The starting design is a 68-residue minibinder with three helices, set against the ribonuclease VapC from Planctomycetota.

Target sequence: MSLYVVDASVGIKWFLPEAGAADALRLQDAHHELHVPTLFDAEVTNVLWKRVRRGDLSRTDADDLVARLPPLPVTRHPQLPLLPTAFEFACRMDRSVYDGLYLALAKHLTGQMVTADERLVNSLAGTPLATFVLLLRDLP

Starting binder sequence: MKKTNKEKAKEYAKSVRDLKKEFNFKPGGYDPTDPNARYVSPLELYLFLKENDEEALKEFLKIADSLQ

Backbone model:
């Protein structure tokens, strides 16, 4: 049983046919526990909005996809308790509090943040936080 | 004739829609005779195939793997 915190760069691959889609779909294996901070839903919705704006996704399809977020089989976590740790991580990584929230949740649950953001993963290499992050293409 | 990642993504999207038609997917359900058939996400198709048709799931994942 593996415990993963899924960020929006990975979650979007459940909705749109992008590179890494097969790895993202394999996360839905019954042997995995999938967790997200509630921020995840806003971030995925924002990605869908960007796709509509640039012409890669119809408004009708985007409306349908947004309606598929509530039944998504993930455990959602409130963000307020995570903020102090998320802020600490954002400062240590020189990245956003949003990235920090996913990592803080992963540390709290003793699991791994799964991300498609290679720069984030590389920035943590060789630090104690590296154990809490996993690049999507490296998923076992 | 080397395909770009954008062309591969279009093939994947087409294959998801084609598999939806082939498997009469539901639940709510896909009815190929329904003119109001809605978009079915890759995840919805994956979960349906995983529960109902392992061989079709393998074919679907081969297509998804090709998306580099």
């Amino acid at each position: 049983m593996s415990l993963y915190v899924v960020d929006a760069s990975v979650g979007i691959k459940w909705f749109l046919p992008e590179a890494g889609a097969a790895d993202a779909l394999r996360l839905q294996d019954a042997h995995h526990e999938l967790h997200v901070p509630t921020l995840f839903d806003a971030e995925v919705t924002n990605v869908l909005w960007k796709r509509v704006r640039r012409g890669d996704l119809s408004r009708t399809d985007a409306d349908d996809l947004v309606a598929r977020l509530p039944p998504l089989p993930v455990t959602r976590h409130p963000q307020l308790p995570l903020l102090p740790t998320a802020f600490e991580f954002a400062c240590r990584m020189d990245r956003s509090v949003y990235d920090g929230l996913y990592l803080a949740l992963a540390k709290h649950l003793t699991g791994q943040m799964v991300t498609a953001d290679e720069r984030l993963v590389n920035s943590l290499a060789g630090t104690p936080l590296a154990t809490f992050v996993l690049l999507l293409r490296d998923l076992p | 004739m080397k395909k770009t990642n954008k062309e591969k993504a279009k093939e994947y999207a087409k294959s998801v829609r084609d598999l939806k038609k082939e498997f009469n997917f539901k639940p709510g359900g896909y009815d190929p005779t329904d003119p109001n058939a809605r978009y079915v996400s890759p995840l919805e198709l994956y979960l349906f195939l995983k529960e109902n048709d392992e061989e079709a799931l393998k074919e679907f994942l081969k297509i998804a793997d090709s998306l580099q």

The binder's Ser41, Pro42 and Leu43, where a loop enters helix 2, sit against the target's Trp14 to Leu16. Binder Tyr39 hydrogen-bonds to the backbone of target Phe15, and binder Glu44 forms a salt bridge with target Arg68. Binder Tyr46 and helix 3 cover the target helix bearing Ala22 and Leu25, while binder Tyr12 and Leu67 reach the target loop around Pro17.

All structures and outcomes here come from a prediction model, and no binding has been measured. Every replacement is made in the binder, and each design is compared with the best design so far.

Q: What does Arg38Lys do to the starting design?

A: It scores about the same and is not kept. Arg38, in a binder loop, only grazes the target's Asp64 and Arg68. Lysine preserves the positive charge, but its placement is too uncertain to say what it touches.

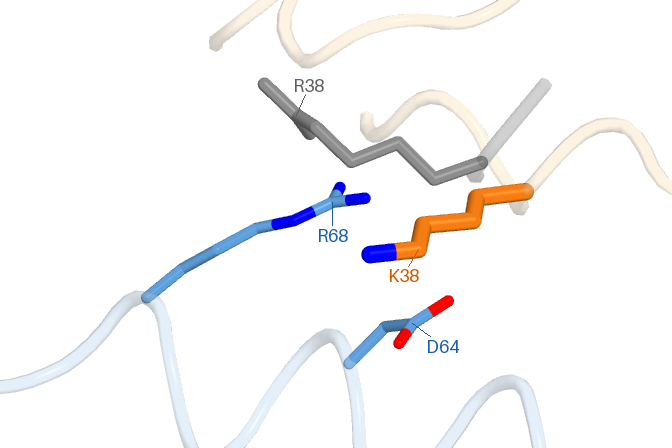
Arg38Lys near target Asp64 and Arg68, with the old side chain gray, the new one orange and target residues blue. The close-ups each come from a single predicted structure, whose polar contacts are dashed; only those that persist from model to model count as bonds in the text.

Q: How does Glu44Gln, in helix 2, compare?

A: The calculation shows no real preference, so Glu44 stays. Glutamine still rests against target Arg68 but, being neutral, cannot form the salt bridge. That charge pair appears to contribute little.

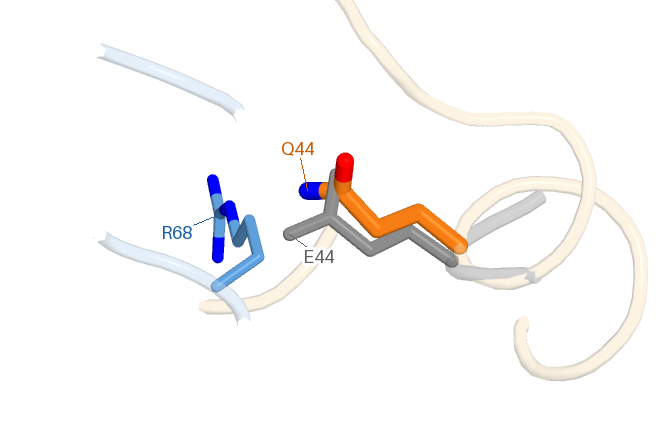
Glu44Gln beside target Arg68.

Q: What happens with Tyr12Trp, Arg38Tyr and Tyr46Val together?

A: This design scores below the start and is dropped. Previously, Tyr12 met target Pro17, Arg38 skimmed the surface, and Tyr46 lay against target Leu25 and Gln28. None of the new side chains can be placed reliably, and no single replacement can be blamed.

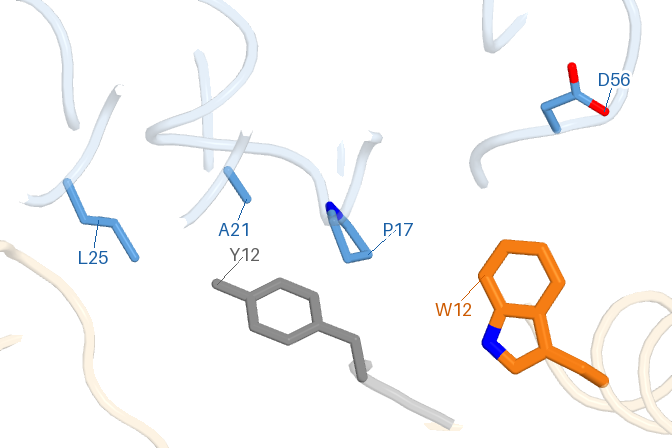
Tyr12Trp laid onto the earlier pose, with target Pro17, Ala21, Leu25 and Asp56.

Q: What is the effect of Glu44Ser?

A: The score is essentially unchanged, and the starting design stands. The short serine hardly reaches target Arg68 and gives up the salt bridge, while binder Tyr39 gains a backbone hydrogen bond to target Asp61. Again the charge at position 44 seems dispensable.

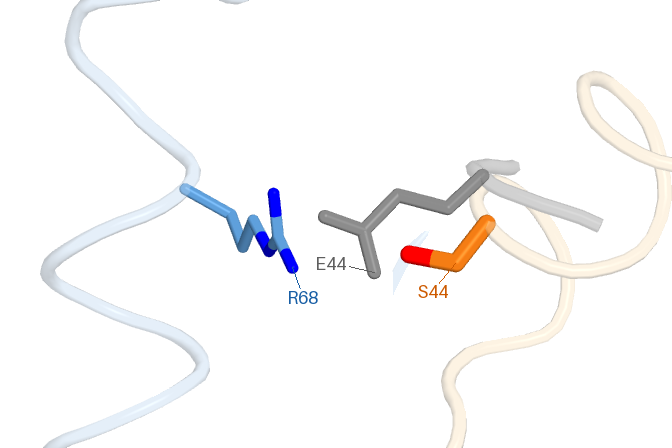
Glu44Ser beside target Arg68.

Q: How does Tyr46Asn fare?

A: It is predicted to bind worse and is rejected. From helix 2, the tyrosine ring covers target Leu25 and Gln28. The model leaves the asparagine's position unsettled, but a small polar amide is plausibly a poor substitute for a broad ring beside a leucine.

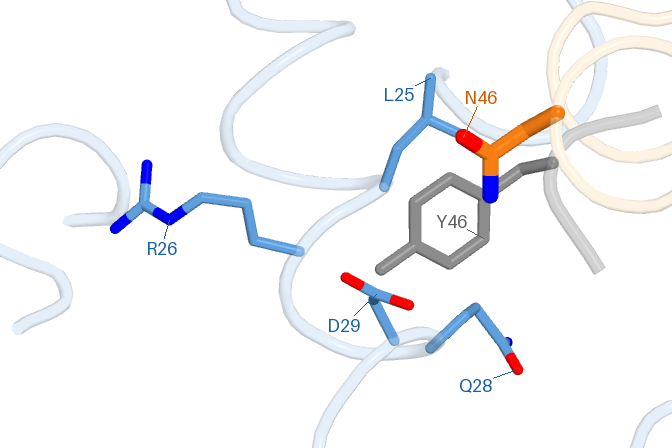
Tyr46Asn with target Leu25, Arg26, Gln28 and Asp29.

Q: What about Leu67Phe, near the binder's C-terminus?

A: It is favored by the calculation and becomes the best design so far. Leucine lies against target Pro17 and Glu18; phenylalanine keeps both contacts and adds target Ala21. The larger, flat side chain probably buries more nonpolar surface where this target loop meets a helix.

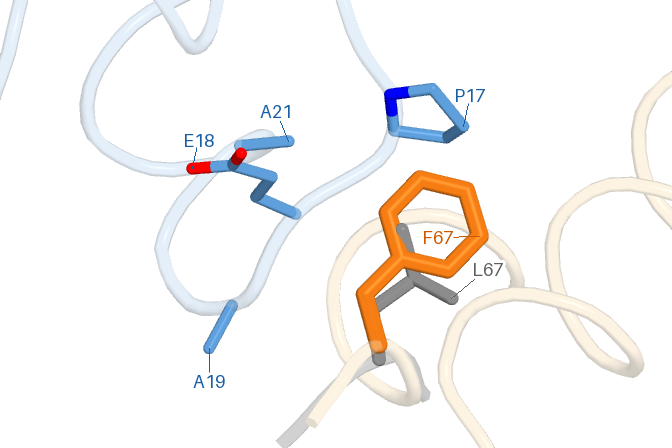
Leu67Phe with target Pro17, Glu18, Ala19 and Ala21.

Q: With Phe67 in place, what does Ser41Met do?

A: It scores far below the best design so far and is discarded. Ser41 sits against target Phe15, just ahead of helix 2. No dependable arrangement emerges for methionine, so the cause is uncertain, though a long side chain may simply not fit where the two chains come so close.

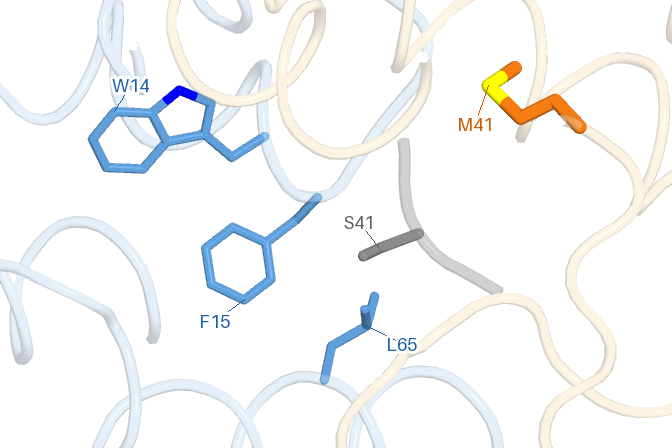
Ser41Met laid onto the earlier pose, with target Trp14, Phe15 and Leu65.

Q: How do Lys6Phe, Tyr12Phe and Glu44Asp perform as a set?

A: The design is superior by the score, and all three are carried forward. In helix 1, Lys6 only brushed target Gly55 and Asp56, whereas Phe6 settles against the nonpolar target Leu16 and Pro17. Position 12 by now has no consistent target contact with either ring, and Asp44 preserves the salt bridge to target Arg68.

Elsewhere, binder Asn5 now touches target Pro17 and hydrogen-bonds to its backbone, and binder Arg38 pairs with target Asp64. The new helix 1 contacts are a plausible explanation, but this design cannot apportion the credit.

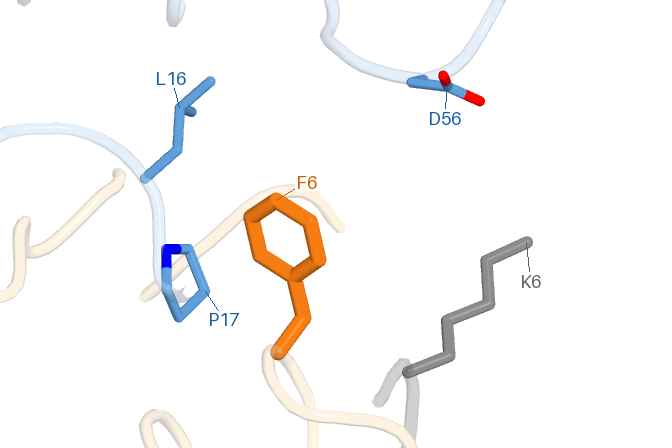
Lys6Phe with target Leu16, Pro17 and Asp56, the old binder laid onto the new pose.

Q: What follows from Phe67His?

A: It is disfavored by the calculation, and Phe67 remains. The phenyl ring contacts target Pro17, Glu18 and Ala21, while the histidine's location is unclear. Histidine is also aromatic, but smaller and more polar, which suggests that a ring alone is not enough here.

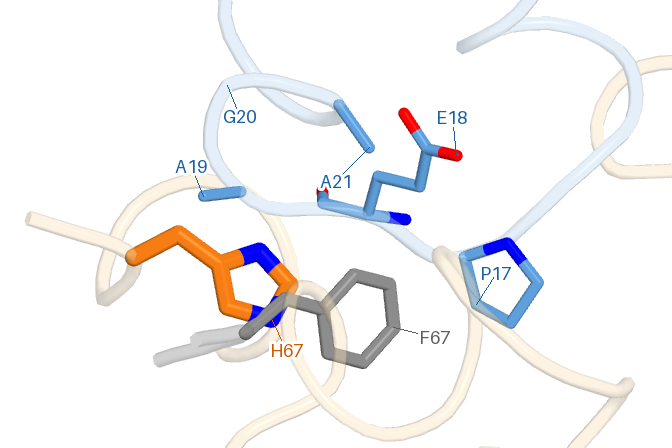
Phe67His laid onto the earlier pose, with target Pro17 through Ala21.

Q: What does the reversion Asp44Glu show?

A: It scores level with the best design so far, which keeps Asp44. Either acid forms the salt bridge to target Arg68. The pairing of binder Arg38 with target Asp64 disappears at no evident cost. The earlier gain from three replacements therefore probably owes little to Asp44.

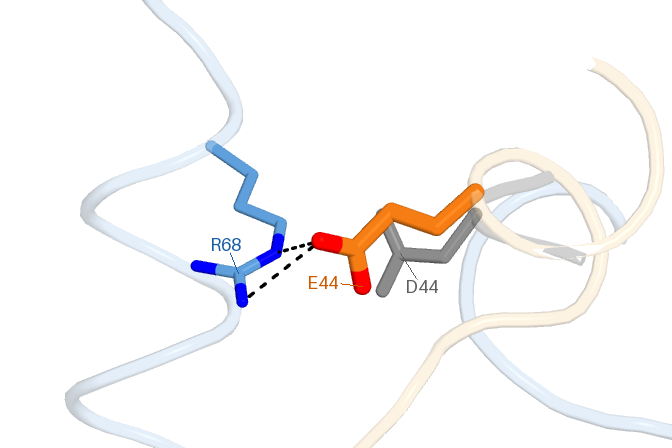
Asp44Glu beside target Arg68.

Q: And Asp44Tyr?

A: This replacement is expected to hurt and is not adopted. Tyrosine still touches target Arg68, but the salt bridge goes, as does a backbone hydrogen bond between binder Tyr39 and that arginine. Since neutral glutamine and serine were tolerated, the ring's bulk is a likelier cause than the missing charge.

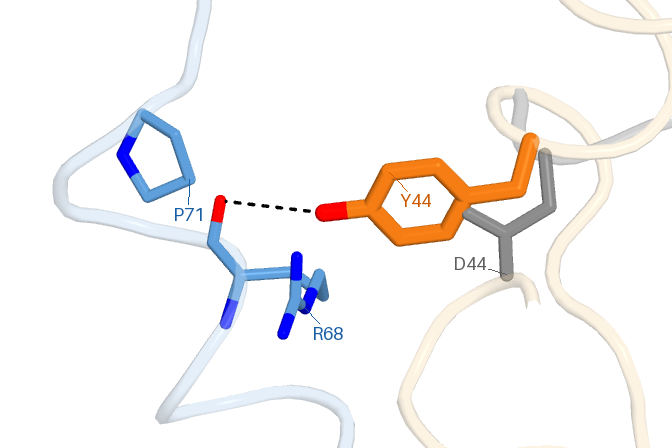
Asp44Tyr with target Arg68 and Pro71.

Q: What comes of combining Leu43Val, Leu61Tyr and Phe67Ile?

A: The design is far inferior by the score and is set aside. Leu43 had contacted target Trp14, Leu25 and Gln28; Leu61, in helix 3, had met target Leu25; and Phe67 had covered target Pro17, Glu18 and Ala21. Three nonpolar contacts change shape at once, and with no trustworthy placement for the new residues, their effects cannot be separated.

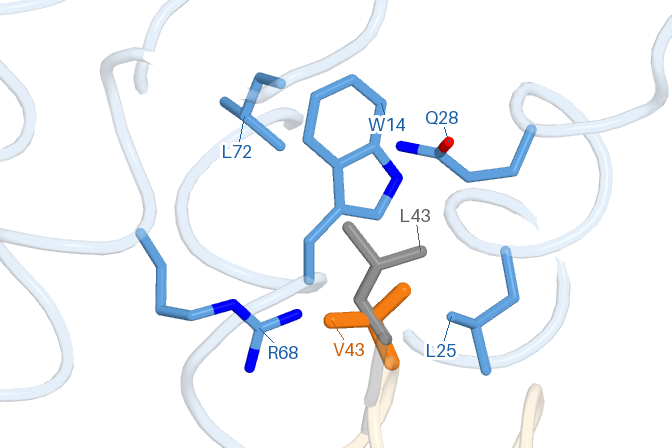
Leu43Val with target Trp14, Leu25, Gln28, Arg68 and Leu72.

Q: What does Ala9Leu do in helix 1?

A: It is predicted to bind much better and becomes the best design so far. Alanine makes no lasting contact with the target, but the longer leucine reaches target Pro17. It joins binder Asn5, Phe6 and Phe67 there, probably filling a gap in the nonpolar cover around the proline ring.

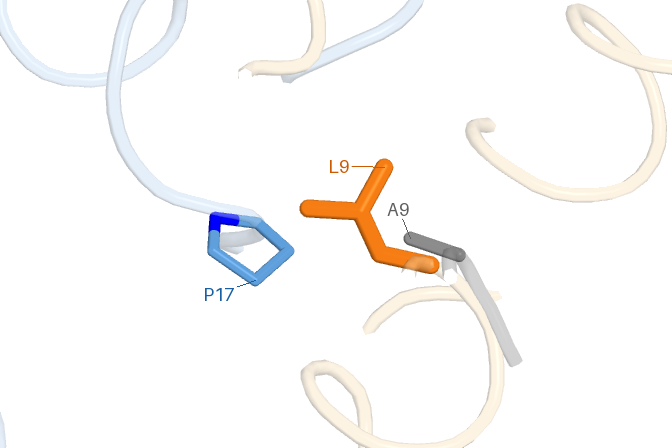
Ala9Leu beside target Pro17.

Q: How does Phe67Gln fare on this background?

A: It is strongly disfavored and is not kept. Glutamine touches target Ala19 in place of Pro17, Glu18 and Ala21. Binder Tyr46 also loses target Gln28, and binder Asp65 comes near the like-charged target Asp23. Removing the hydrophobic ring seems to disturb the fit beyond its own site.

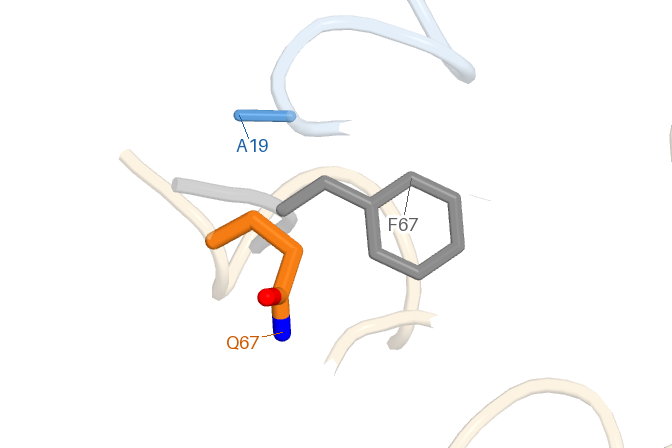
Phe67Gln with target Ala19, the old binder laid onto the new pose.

Q: What is the result of Leu43Trp?

A: It scores below the best design so far, so Leu43 stays. Tryptophan retains the backbone hydrogen bond to target Trp14 and the contacts with Trp14 and Gln28, but trades target Leu25 for Leu72 and Pro73. Binder Asp44 loses its close fit against target Arg68, and binder Asp65 leaves target Ala22. The large ring may reach new surface at the expense of its neighbors' fit.

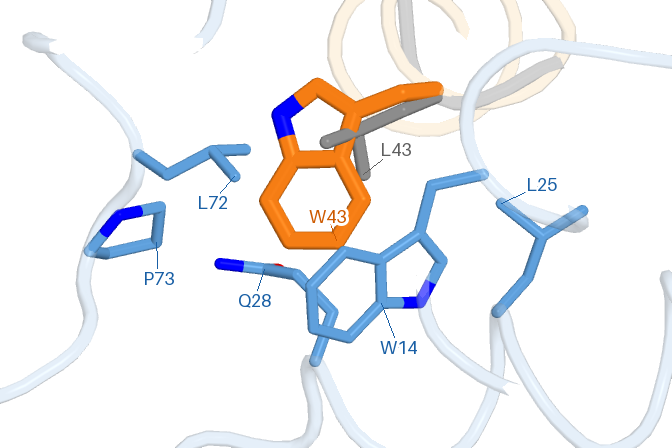
Leu43Trp with target Trp14, Leu25, Gln28, Leu72 and Pro73.

Q: How do Asn5Asp, Tyr39Ser and Leu43Gln work out together?

A: The design is predicted to bind much worse and is dropped. Asp5 still touches target Pro17 but lacks the asparagine's hydrogen bond to its backbone. Ser39 gains a hydrogen bond to target Asp64 while giving up the one to target Phe15 and the contact with target Leu65. Gln43 hydrogen-bonds to target Gln28 but no longer meets target Leu25.

Binder Arg38, Tyr46 and Asp65 lose contacts too. The new polar bonds apparently cannot repay these losses, though each replacement's share is unknown.

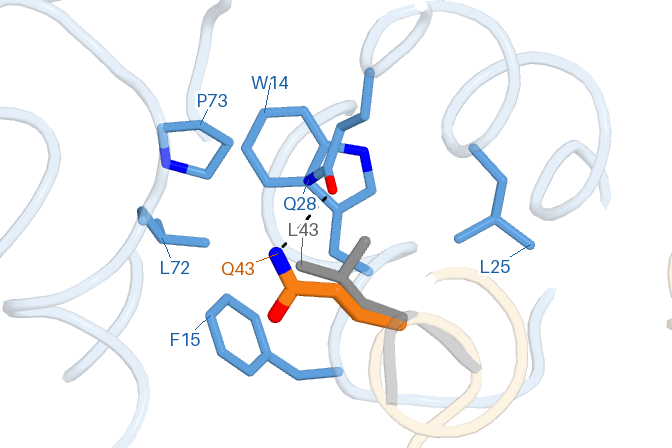
Leu43Gln with target Trp14, Phe15, Leu25, Gln28, Leu72 and Pro73.

Q: What happens with Phe67Glu?

A: It scores far below the best design so far and is rejected. Glutamate abandons target Pro17, Glu18 and Ala21 and only skims target Ala19, while binder Asp65 loses target Ala22. A negative charge near target Glu18 may be unwelcome, but neutral glutamine also fared badly, so lost hydrophobic contact is the simpler explanation.

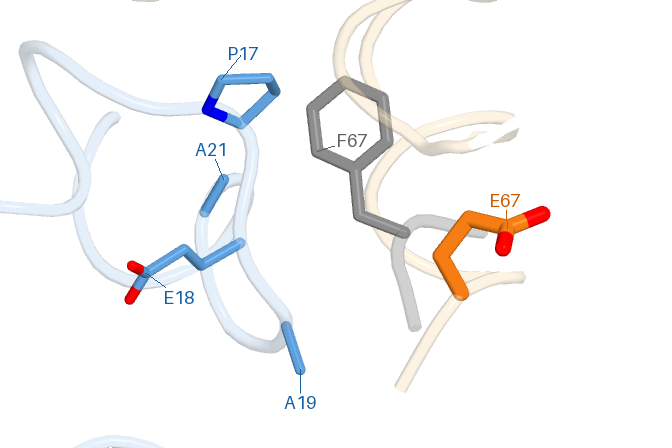
Phe67Glu with target Pro17, Glu18, Ala19 and Ala21.

Q: What does Lys20Phe, in helix 1, change?

A: It is expected to help and is kept. Neither lysine nor phenylalanine holds a contact with the target, and the only difference elsewhere is that binder Asp65 leaves target Ala22. The contacts do not explain the gain; an effect on the binder's own fold is one untested possibility.

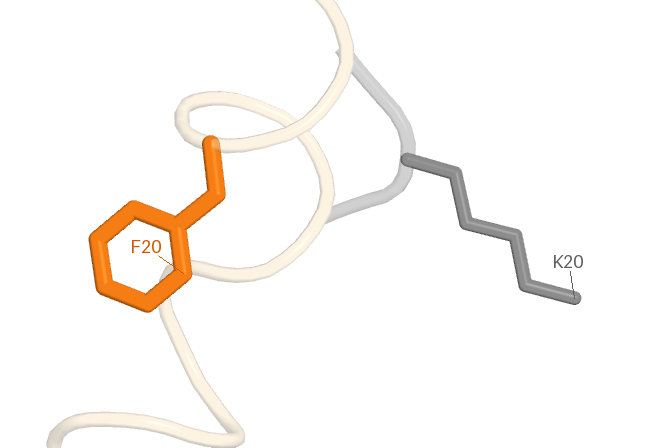
Lys20Phe with the old binder laid onto the new pose and no target residue close enough to draw.

That design is the best overall, carrying Lys6Phe, Ala9Leu, Tyr12Phe, Lys20Phe, Glu44Asp and Leu67Phe. It scores far above the start, and its interface is predicted with confidence.

Final binder sequence: MKKTNFEKLKEFAKSVRDLFKEFNFKPGGYDPTDPNARYVSPLDLYLFLKENDEEALKEFLKIADSFQ

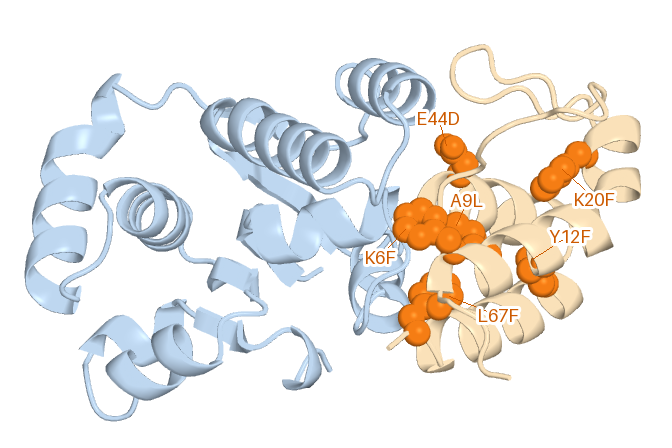
The final complex, with the target pale blue, the binder pale orange and side chains that differ from the start as orange spheres.

For this target, the predictions favor hydrophobic cover around its Pro17. Leucine at binder position 9 and phenylalanine at 67 each help on their own. Phe6 and the hydrogen bond from Asn5 complete that patch, although neither is tested alone. Polar or charged side chains at 67 are best avoided.

Along the target's Trp14, Phe15 and Leu25, the predictions favor keeping the original fit: a small residue at binder position 41, leucine rather than tryptophan at 43, and tyrosine rather than asparagine at 46. Binder Tyr39 and Pro42 also carry this surface, with Phe60, Leu61 and Ala64 along the target helix, though their individual contributions are not isolated.

The salt bridges appear to matter less. Binder position 44 accepts either acid, glutamine or serine beside target Arg68, but not bulky tyrosine. Overall, the predictions favor well-fitted nonpolar side chains that extend the interface without crowding the contacts already there.